The target is Protein LZIC, from Gnathostomata; the sequence shown may be one domain of it.

Target sequence: MASRGKTETSKLKQNLEEQLDRLMQQLQDLEECREELDTDEYEETKKETLEQLSEFNDSLKKIMSGNMTLVDELSGMQLAIQAAISQAFKTPEVIRLFAKKQPGQLRTRLAEMDRDLMVGKLERDLHTQQKVEILTALRKLGEKLTGEDEAFLSANAGAVLSQFEKVSTDLGSGDKVLALASFGVEKAKK

Starting binder, and first incumbent: MTLEEFIERMKEDPEFFERVLRFIREEMEKGGGSPRTARINLRYAFRTEFGINFMLLESYLRENR

Backbone model:
């Protein structure tokens, strides 16, 4: 029999996922505007959005500490926020699929990108960037990677993404979230 | 609909233009929170209703005044 506790937890999770989705959509919209916005406006808007994500992550931490049964249900969302704040993931669609624990759709996206590269629709540098992001997301979601995929990650993962993997194994630290945000902002300004 | 088509329709159809303005006003009034939150909600609702990136529209309007 379904209980009121389970229904209330599902509704809370759904509301939190909707809040995250709005912030991710803003990041996506901002990146679509990158060439149209002046540099100061882009950087300021991005900084404000990342601050809101940091505040949201702090709220998640309080919710999780107050109700230990929610830790498993919200951990993926917290990891996705850390990915966004760190700027290790530059592709908002990948972050969104990661946050919603959509490994099947991540694999579908990867297959589409492989096809687009083969036919010349996708530039190789962008393909490499997004493939590294997708494979990292799949690994964090517990998916098995082939040896070929592991080799690709080893050869192509950048410093920021490698740092993300180290930090994300120690979940729930506001200080680590702020450190990642500072690292990402410093790189963007250069 | 492309941003260019959207803008052209706003220029050529006064009723559509008023509908867009009313949508923006109503969404900002719904906000109920901080102005920052209201803007995020507006941007999300605008893409849902019109399929348009509101930040691009704002940028275009500022540059073409």
């Amino acid at each position: 029999m379904a209980s009121r506790g389970k229904t209330e937890t599902s509704k809370l999770k759904q509301n939190l996922e909707e809040q995250l989705d709005r912030l991710m959509q803003q990041l996506q919209d901002l990146e679509e505007c990158r060439e149209e916005l002046d540099t100061d406006e882009y950087e300021e808007t991005k900084k404000e959005t990342l601050e809101q994500l940091s505040e949201f992550n702090d709220s998640l931490k309080k919710i999780m500490s107050g109700n230990m049964t929610l830790v498993d249900e919200l951990s993926g969302m917290q990891l996705a926020i850390q990915a966004a704040i760190s700027q290790a993931f530059k592709t908002p669609e990948v972050i969104r699929l990661f946050a919603k624990k959509q490994p099947g759709q991540l694999r579908t996206r990867l297959a589409e990108m492989d096809r687009d590269l083969m036919v010349g629709k996708l530039e190789r540098d962008l393909h490499t960037q997004q493939k590294v992001e997708i494979l990292t997301a799949l690994r964090k979601l517990g998916e098995k990677l082939t040896g070929e995929d592991e080799a690709f990650l080893s050869a192509n993962a950048g410093a920021v993404l490698s740092q993300f993997e180290k930090v994300s194994t120690d979940l729930g630290s506001g200080d680590k979230v702020l450190a990642l945000a500072s690292f990402g902002v410093e790189k963007a300004k250069k | 609909m492309t941003l260019e088509e959207f803008i052209e329709r706003m220029k050529e159809d006064p009723e559509f233009f008023e509908r867009v303005l009313r949508f923006i006003r109503e969404e900002m009034e719904k906000g109920g929170g901080s102005p920052r939150t209201a803007r995020i909600n507006l941007r999300y609702a605008f893409r849902t209703e019109f399929g348009i990136n509101f930040m691009l529209l704002e940028s275009y309007l500022r540059e073409n005044r």

The structures and binding effects described here, plausible as they may be, are all computed; none has been measured.

## Step 1: position 47

Probably, p.Arg47Phe leaves the binder binding the target far less tightly, so the incumbent stays. Arg47 sits on the binder's third helix, where it lies against the target's Gln25 and forms salt bridges with Asp29 and Glu32. With Phe47, the model no longer finds a placement it can trust. The likely reason is charge: an aromatic ring cannot pair with two acids.

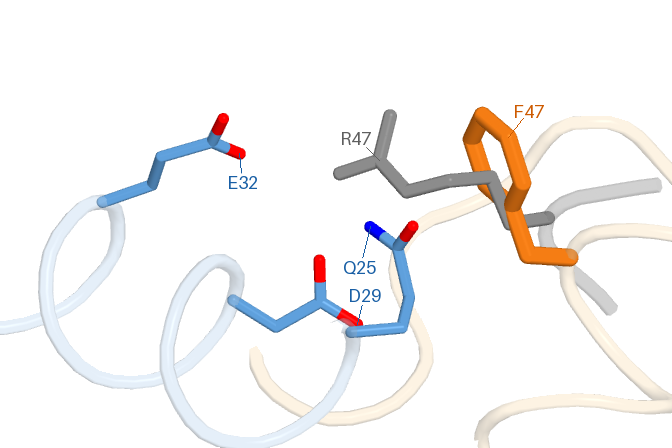
p.Arg47Phe beside the target's Gln25, Asp29 and Glu32; the old side chain is gray, the new one orange and the target blue. The close-ups each come from a single predicted structure, whose polar contacts are dashed; a bond that most other predictions lack is treated as absent in the text.

## Step 2: position 55

Here's the takeaway for p.Met55Gln: predicted binding deteriorates badly, and the incumbent stays. Met55, on the binder's fourth helix, nestles among the target's Gln26, Asp29, Leu30 and Cys33. The glutamine variant has no reliable modelled pose. Gln is similar in length to Met but polar, so it probably gives up favorable burial against Leu30 and Cys33.

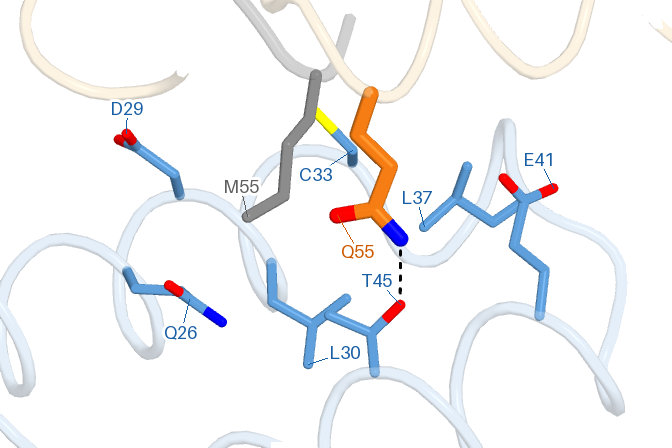
p.Met55Gln, with the target's Gln26, Asp29, Leu30, Cys33, Leu37, Glu41 and Thr45.

## Step 3: positions 47, 53, 56 and 63

p.Arg47Lys, p.Asn53Met, p.Leu56Asn and p.Glu63Asp: together, a much worse binder by prediction, and the incumbent stays. In the incumbent, Arg47 pairs with Asp29 and Glu32. Asn53, in the loop before helix 4, hydrogen-bonds to Glu32 and to the backbone of Asp29. Leu56 covers Cys33 and Glu36, while Glu63 only grazes Glu36. The combination loses any dependable pose. Met53 cannot replace the polar side chain's hydrogen bonds, which may contribute, but the four changes cannot be separated.

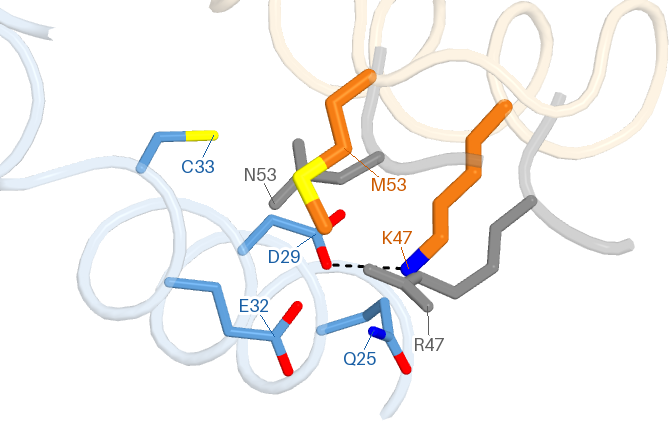
p.Asn53Met and p.Arg47Lys, with the target's Gln25, Asp29, Glu32 and Cys33.

## Step 4: positions 44, 53, 59 and 62

Probably, combining p.Tyr44His, p.Asn53Asp, p.Ser59Ala and p.Arg62Gln leaves the binder binding the target far less tightly; the incumbent stays. Tyr44 rests on the target's Asp21, Arg22 and Gln25. Asn53 hydrogen-bonds around Asp29 and Glu32, Ser59 bonds to the backbone of Glu36, and Arg62 forms a salt bridge with Glu41. No trustworthy pose survives. Asp53 would put negative charge beside two target acids, a plausible handicap, though the blame cannot be assigned to one substitution.

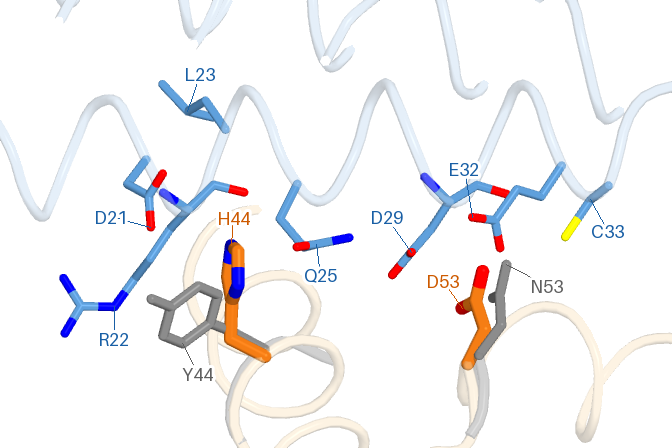
p.Tyr44His and p.Asn53Asp, laid onto the earlier design's pose, with the target's Asp21, Arg22, Leu23, Gln25, Asp29, Glu32 and Cys33.

## Step 5: position 63

Here's the takeaway for p.Glu63Arg: predicted binding holds roughly steady, and the incumbent stays. Glu63, late in helix 4, only skims the target's Glu36. Arg63 hydrogen-bonds to that residue's backbone. Elsewhere, the binder's Ile40 also reaches Leu23 and Gln52, and Asn41 bonds to Arg22. Swapping an acid for a base near Glu36 looks sensible, yet these extra contacts bring no clear predicted gain.

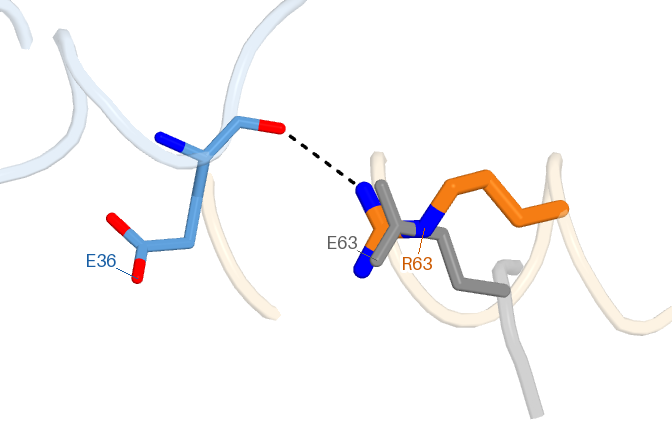
p.Glu63Arg beside the target's Glu36.

## Step 6: positions 40, 55, 57 and 63

p.Ile40Val, p.Met55Phe, p.Leu57Phe and p.Glu63Arg: together, a better binder by prediction, and the new incumbent. On helix 3, Val40 keeps contact with the target's Arg22 and trades Gln26 for Leu23. Phe55 retains all of Met55's partners and adds Thr45. Arg63 now forms a salt bridge with Glu36, while residue 57 has no lasting target contact before or after. The larger aromatic at 55 may help fill this partly greasy patch. Arg63 alone made little difference in step 5, but the other three changes remain entangled.

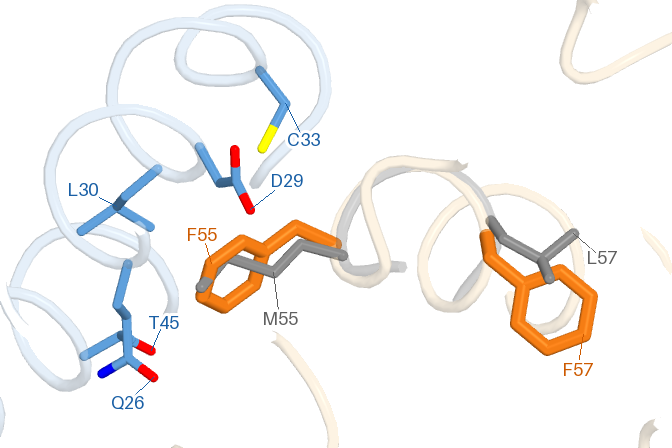
p.Met55Phe and p.Leu57Phe, with the target's Gln26, Asp29, Leu30, Cys33 and Thr45.

## Step 7: positions 27, 36, 56 and 59

Probably, combining p.Glu27Lys, p.Arg36Ala, p.Leu56Arg and p.Ser59Val leaves the binder binding the target about as tightly; the incumbent stays. Residue 27, on helix 2, has no steady target contact either way. Ala36 loses Arg36's salt bridge with Glu55 and its contact with Gln52, keeping only Glu48. Arg56 still touches Cys33 and gains a salt bridge with Glu36 and a hydrogen bond to the backbone of Glu32. Val59 gives up Ser59's hydrogen bond. The new charge pairing at 56 may offset losses elsewhere, but the set cannot show this.

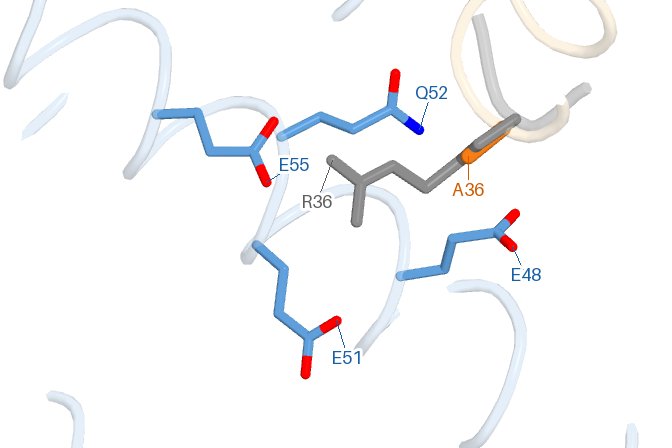
p.Arg36Ala, with the target's Glu48, Glu51, Gln52 and Glu55.

## Step 8: positions 39, 47, 55 and 56

Here's the takeaway for p.Arg39Ala, p.Arg47Trp, p.Phe55Asn and p.Leu56Lys together: predicted binding deteriorates badly, and the incumbent stays. The set removes Arg39's salt bridge with the target's Glu48 and Arg47's with Asp29 and Glu32. It also replaces Phe55, which lies against Leu30 and Cys33, with a small polar residue. The model offers no credible pose. Lost charge pairing and lost nonpolar surface could both matter; their shares are unknown.

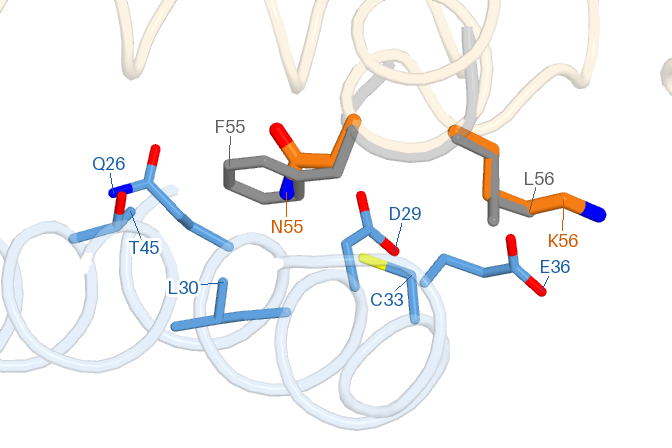
p.Phe55Asn and p.Leu56Lys, laid onto the earlier design's pose, with the target's Gln26, Asp29, Leu30, Cys33, Glu36 and Thr45.

## Step 9: position 47 in the newer incumbent

p.Arg47Phe: a much worse binder by prediction, and the incumbent stays. This is the substitution from step 1, now tried beside Phe55. Arg47 again contacts Gln25 and pairs with Asp29 and Glu32, and the Phe47 variant again has no dependable pose. The changed surroundings do not rescue it, consistent with a need for positive charge here.

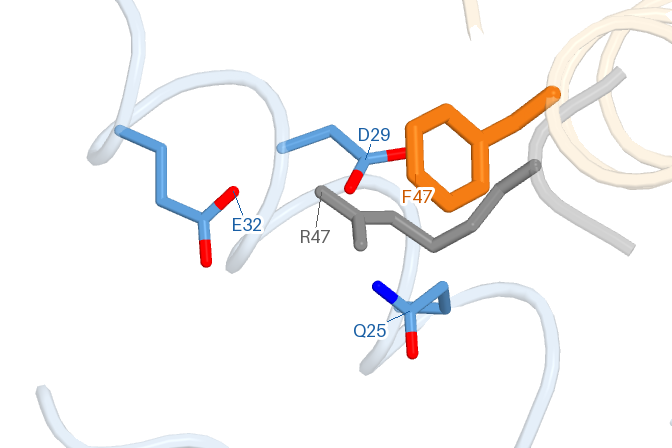
p.Arg47Phe in the newer incumbent, with the target's Gln25, Asp29 and Glu32.

## Step 10: position 47, a small side chain

Probably, p.Arg47Ser leaves the binder binding the target less tightly, and the incumbent stays. Ser47 gives up the contact with Gln25 and both salt bridges, making only a glancing approach to Asp29. Serine is short and uncharged, which probably explains the loss. Unlike Phe47, however, it still yields a usable modelled pose.

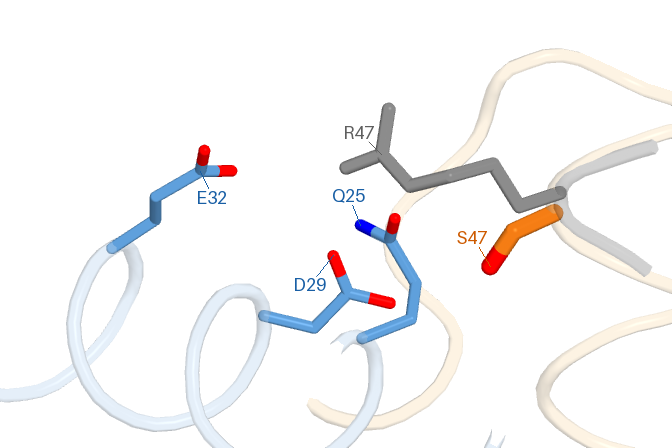
p.Arg47Ser, with the target's Gln25, Asp29 and Glu32.

## Step 11: position 54

Here's the takeaway for p.Phe54Pro: predicted binding improves greatly, giving a new incumbent. Phe54, at the start of helix 4, has no steady target contact; Pro54 rests against Asp29. On the binder's other side, Ser34 gains a hydrogen bond to Glu55, and Arg36 touches Glu55 and bonds to Gln52 through its own backbone. In exchange, Arg36 leaves Glu48, Arg43 loses its hydrogen bond to Gln26, and Arg47 loses its salt bridge with Glu32. This mixed exchange does not fully explain so large a gain.

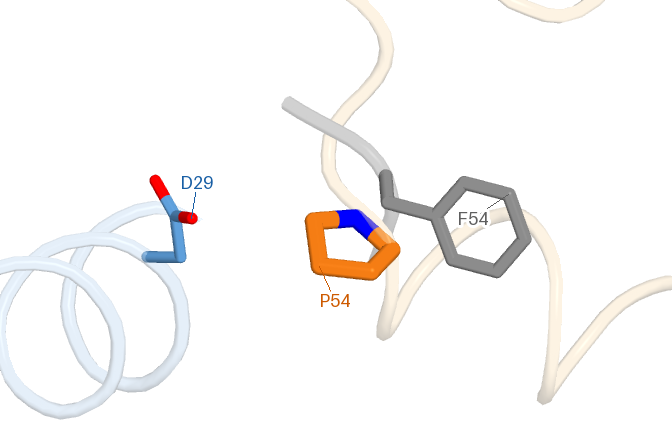
p.Phe54Pro beside the target's Asp29.

## Step 12: positions 36, 39, 56 and 59

p.Arg36Tyr, p.Arg39Tyr, p.Leu56Phe and p.Ser59Ile: together, a much worse binder by prediction, and the incumbent stays. Arg36 had paired with the target's Glu51 and Glu55, and Arg39 with Glu48; neither tyrosine can form a salt bridge. Phe56 keeps Leu56's contacts with Cys33 and Glu36. Ile59 gains contact with Cys33, Glu36 and Leu37 but loses Ser59's hydrogen bond to Glu41. Losing two positive charges opposite an acidic surface is a likely contributor, though not an isolated one.

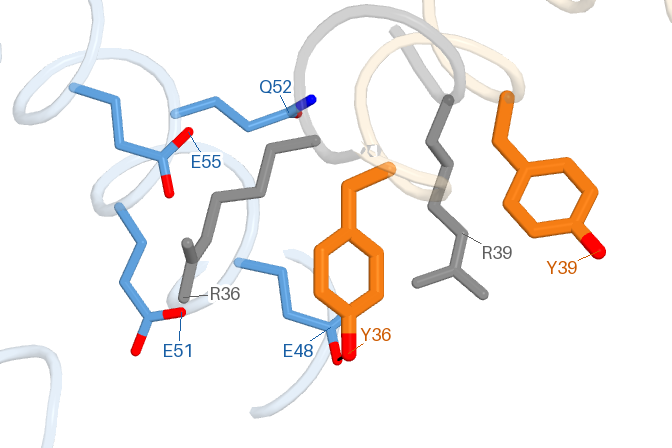
p.Arg36Tyr and p.Arg39Tyr, with the target's Glu48, Glu51, Gln52 and Glu55.

## Step 13: positions 40, 54, 59 and 63

Probably, combining p.Val40Ile, p.Pro54Phe, p.Ser59Pro and p.Arg63Glu leaves the binder binding the target far less tightly; the incumbent stays. Ile40 keeps Val40's contacts with Arg22, Leu23 and Gln52 and adds Gln26. Phe54 loses Pro54's contact with Asp29, and Pro59 loses Ser59's hydrogen bond to Glu41. Residue 63 has no steady contact either way. The binder's Ser34 and Arg36 also lose contacts gained in step 11. Restoring Phe54 may well be costly, but the other changes cloud the comparison.

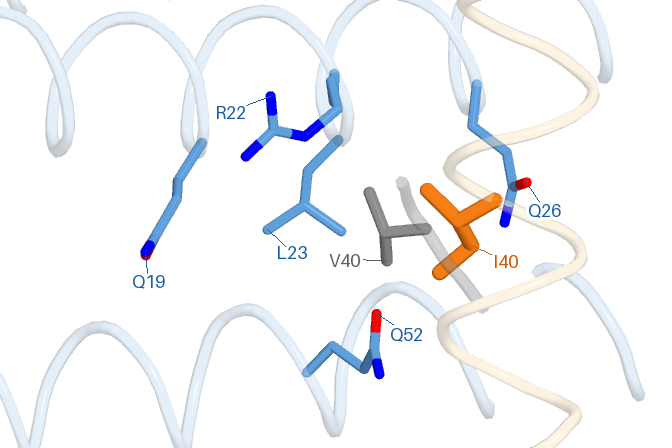
p.Val40Ile, with the target's Gln19, Arg22, Leu23, Gln26 and Gln52.

## Step 14: position 56

Here's the takeaway for p.Leu56Tyr: predicted binding deteriorates, and the incumbent stays. Tyr56 still covers the target's Cys33 and Glu36 and adds a hydrogen bond to the backbone of Glu32. Meanwhile, the binder's Ser34 and Thr37 lose their hydrogen bonds to Glu55. The larger ring may disturb the fit between the partners, since the local contacts alone would not predict a loss.

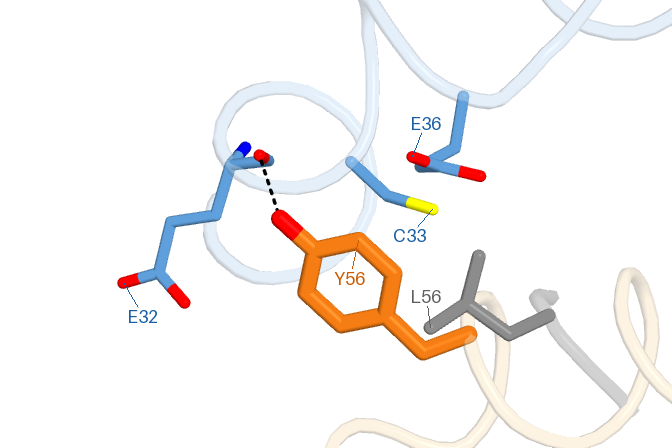
p.Leu56Tyr, with the target's Glu32, Cys33 and Glu36.

## Step 15: position 47, charge retained

p.Arg47Lys: little or no change in predicted binding, and the incumbent stays. Lys47 keeps the salt bridge with Asp29 but loses contact with Gln25, and the binder's Pro54 no longer touches Asp29. Preserved positive charge probably accounts for the tolerance. The failure of the step 3 set therefore need not be due to lysine, although the surrounding design differs.

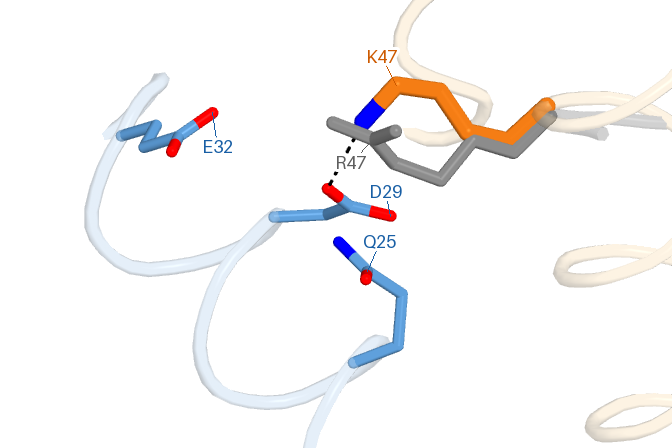
p.Arg47Lys, with the target's Gln25, Asp29 and Glu32.

## Step 16: positions 34, 36, 40 and 43

Probably, combining p.Ser34Gln, p.Arg36Glu, p.Val40Ser and p.Arg43Trp leaves the binder binding the target far less tightly; the incumbent stays. Ser34 hydrogen-bonds to Glu55, Arg36 pairs with Glu51 and Glu55, Val40 lies against Leu23, and Arg43 pairs with Glu48. No reliable pose remains. Glu36 would set like charges against each other, a probable source of trouble, but the other substitutions may be harmful too.

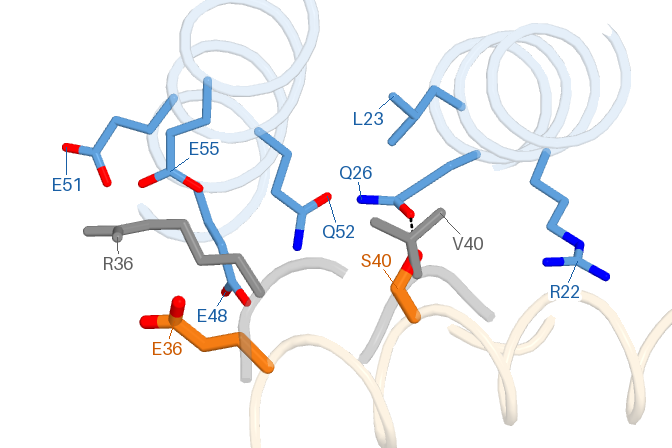
p.Arg36Glu and p.Val40Ser, with the target's Arg22, Leu23, Gln26, Glu48, Glu51, Gln52 and Glu55.

## Step 17: position 40

Here's the takeaway for p.Val40Phe: predicted binding deteriorates badly, and the incumbent stays. Phe40 keeps contact with the target's Arg22 and Leu23 but exchanges Gln52 for Gln26. Hydrogen bonds from the binder's Ser34, Thr37 and the backbone of Arg36 disappear. Phenylalanine is much bulkier than valine, so it probably crowds this part of helix 3 and disturbs its neighbors.

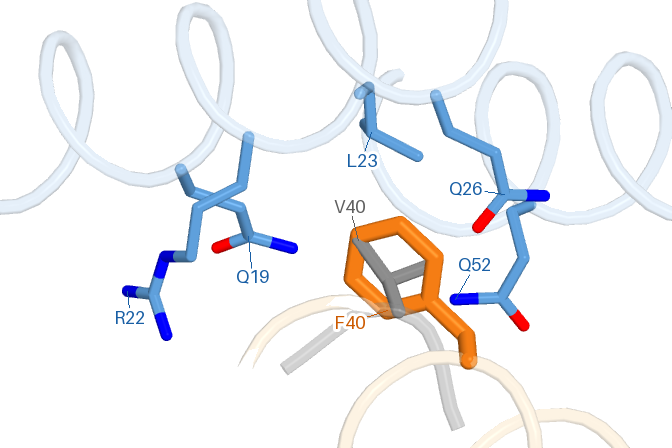
p.Val40Phe, with the target's Gln19, Arg22, Leu23, Gln26 and Gln52.

## The final design

The design from step 11 remains the overall best, with a large predicted improvement over the start. It carries Val40, Pro54, Phe55, Phe57 and Arg63.

Final binder: MTLEEFIERMKEDPEFFERVLRFIREEMEKGGGSPRTARVNLRYAFRTEFGINPFLFESYLRRNR

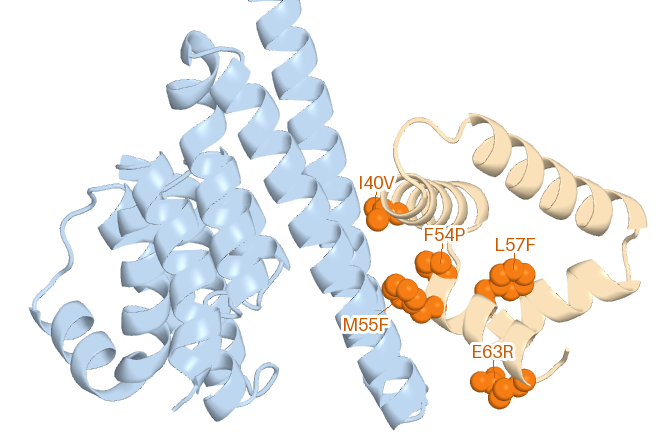
The whole final complex, with the target pale blue, the binder pale orange and the side chains that differ from the start shown as orange spheres.

## What this target wants from a binder

The predictions favor a binder that answers an acidic helical surface with positive charge and keeps a compact nonpolar contact at its center. Position 47 gives the clearest lesson: arginine or lysine suits Asp29, serine is worse, and phenylalanine is much worse in both designs tested. Arginines at 36, 39, 43 and 62 face Glu48, Glu51, Glu55 and Glu41 in the final model. Keeping them is reasonable, but their changes were tested only in groups, and one group containing Ala36 held steady.

Position 55 favors a nonpolar side chain against Leu30 and Cys33. Glutamine alone is strongly unfavorable, while phenylalanine belongs to a successful set. At 40, a modest aliphatic residue seems suitable and phenylalanine too large. Leucine at 56 is predicted to beat tyrosine, although arginine was tolerated within a set. Proline at 54 brings the largest single predicted gain.

Asn53 and Ser59 offer useful polar contacts, but no substitution there was tested alone. The things to avoid are uncharged replacements at 47, polar ones at 55 and a bulky ring at 40. Adding acids opposite the target's own acids also looks unwise, though that remains an inference from grouped changes.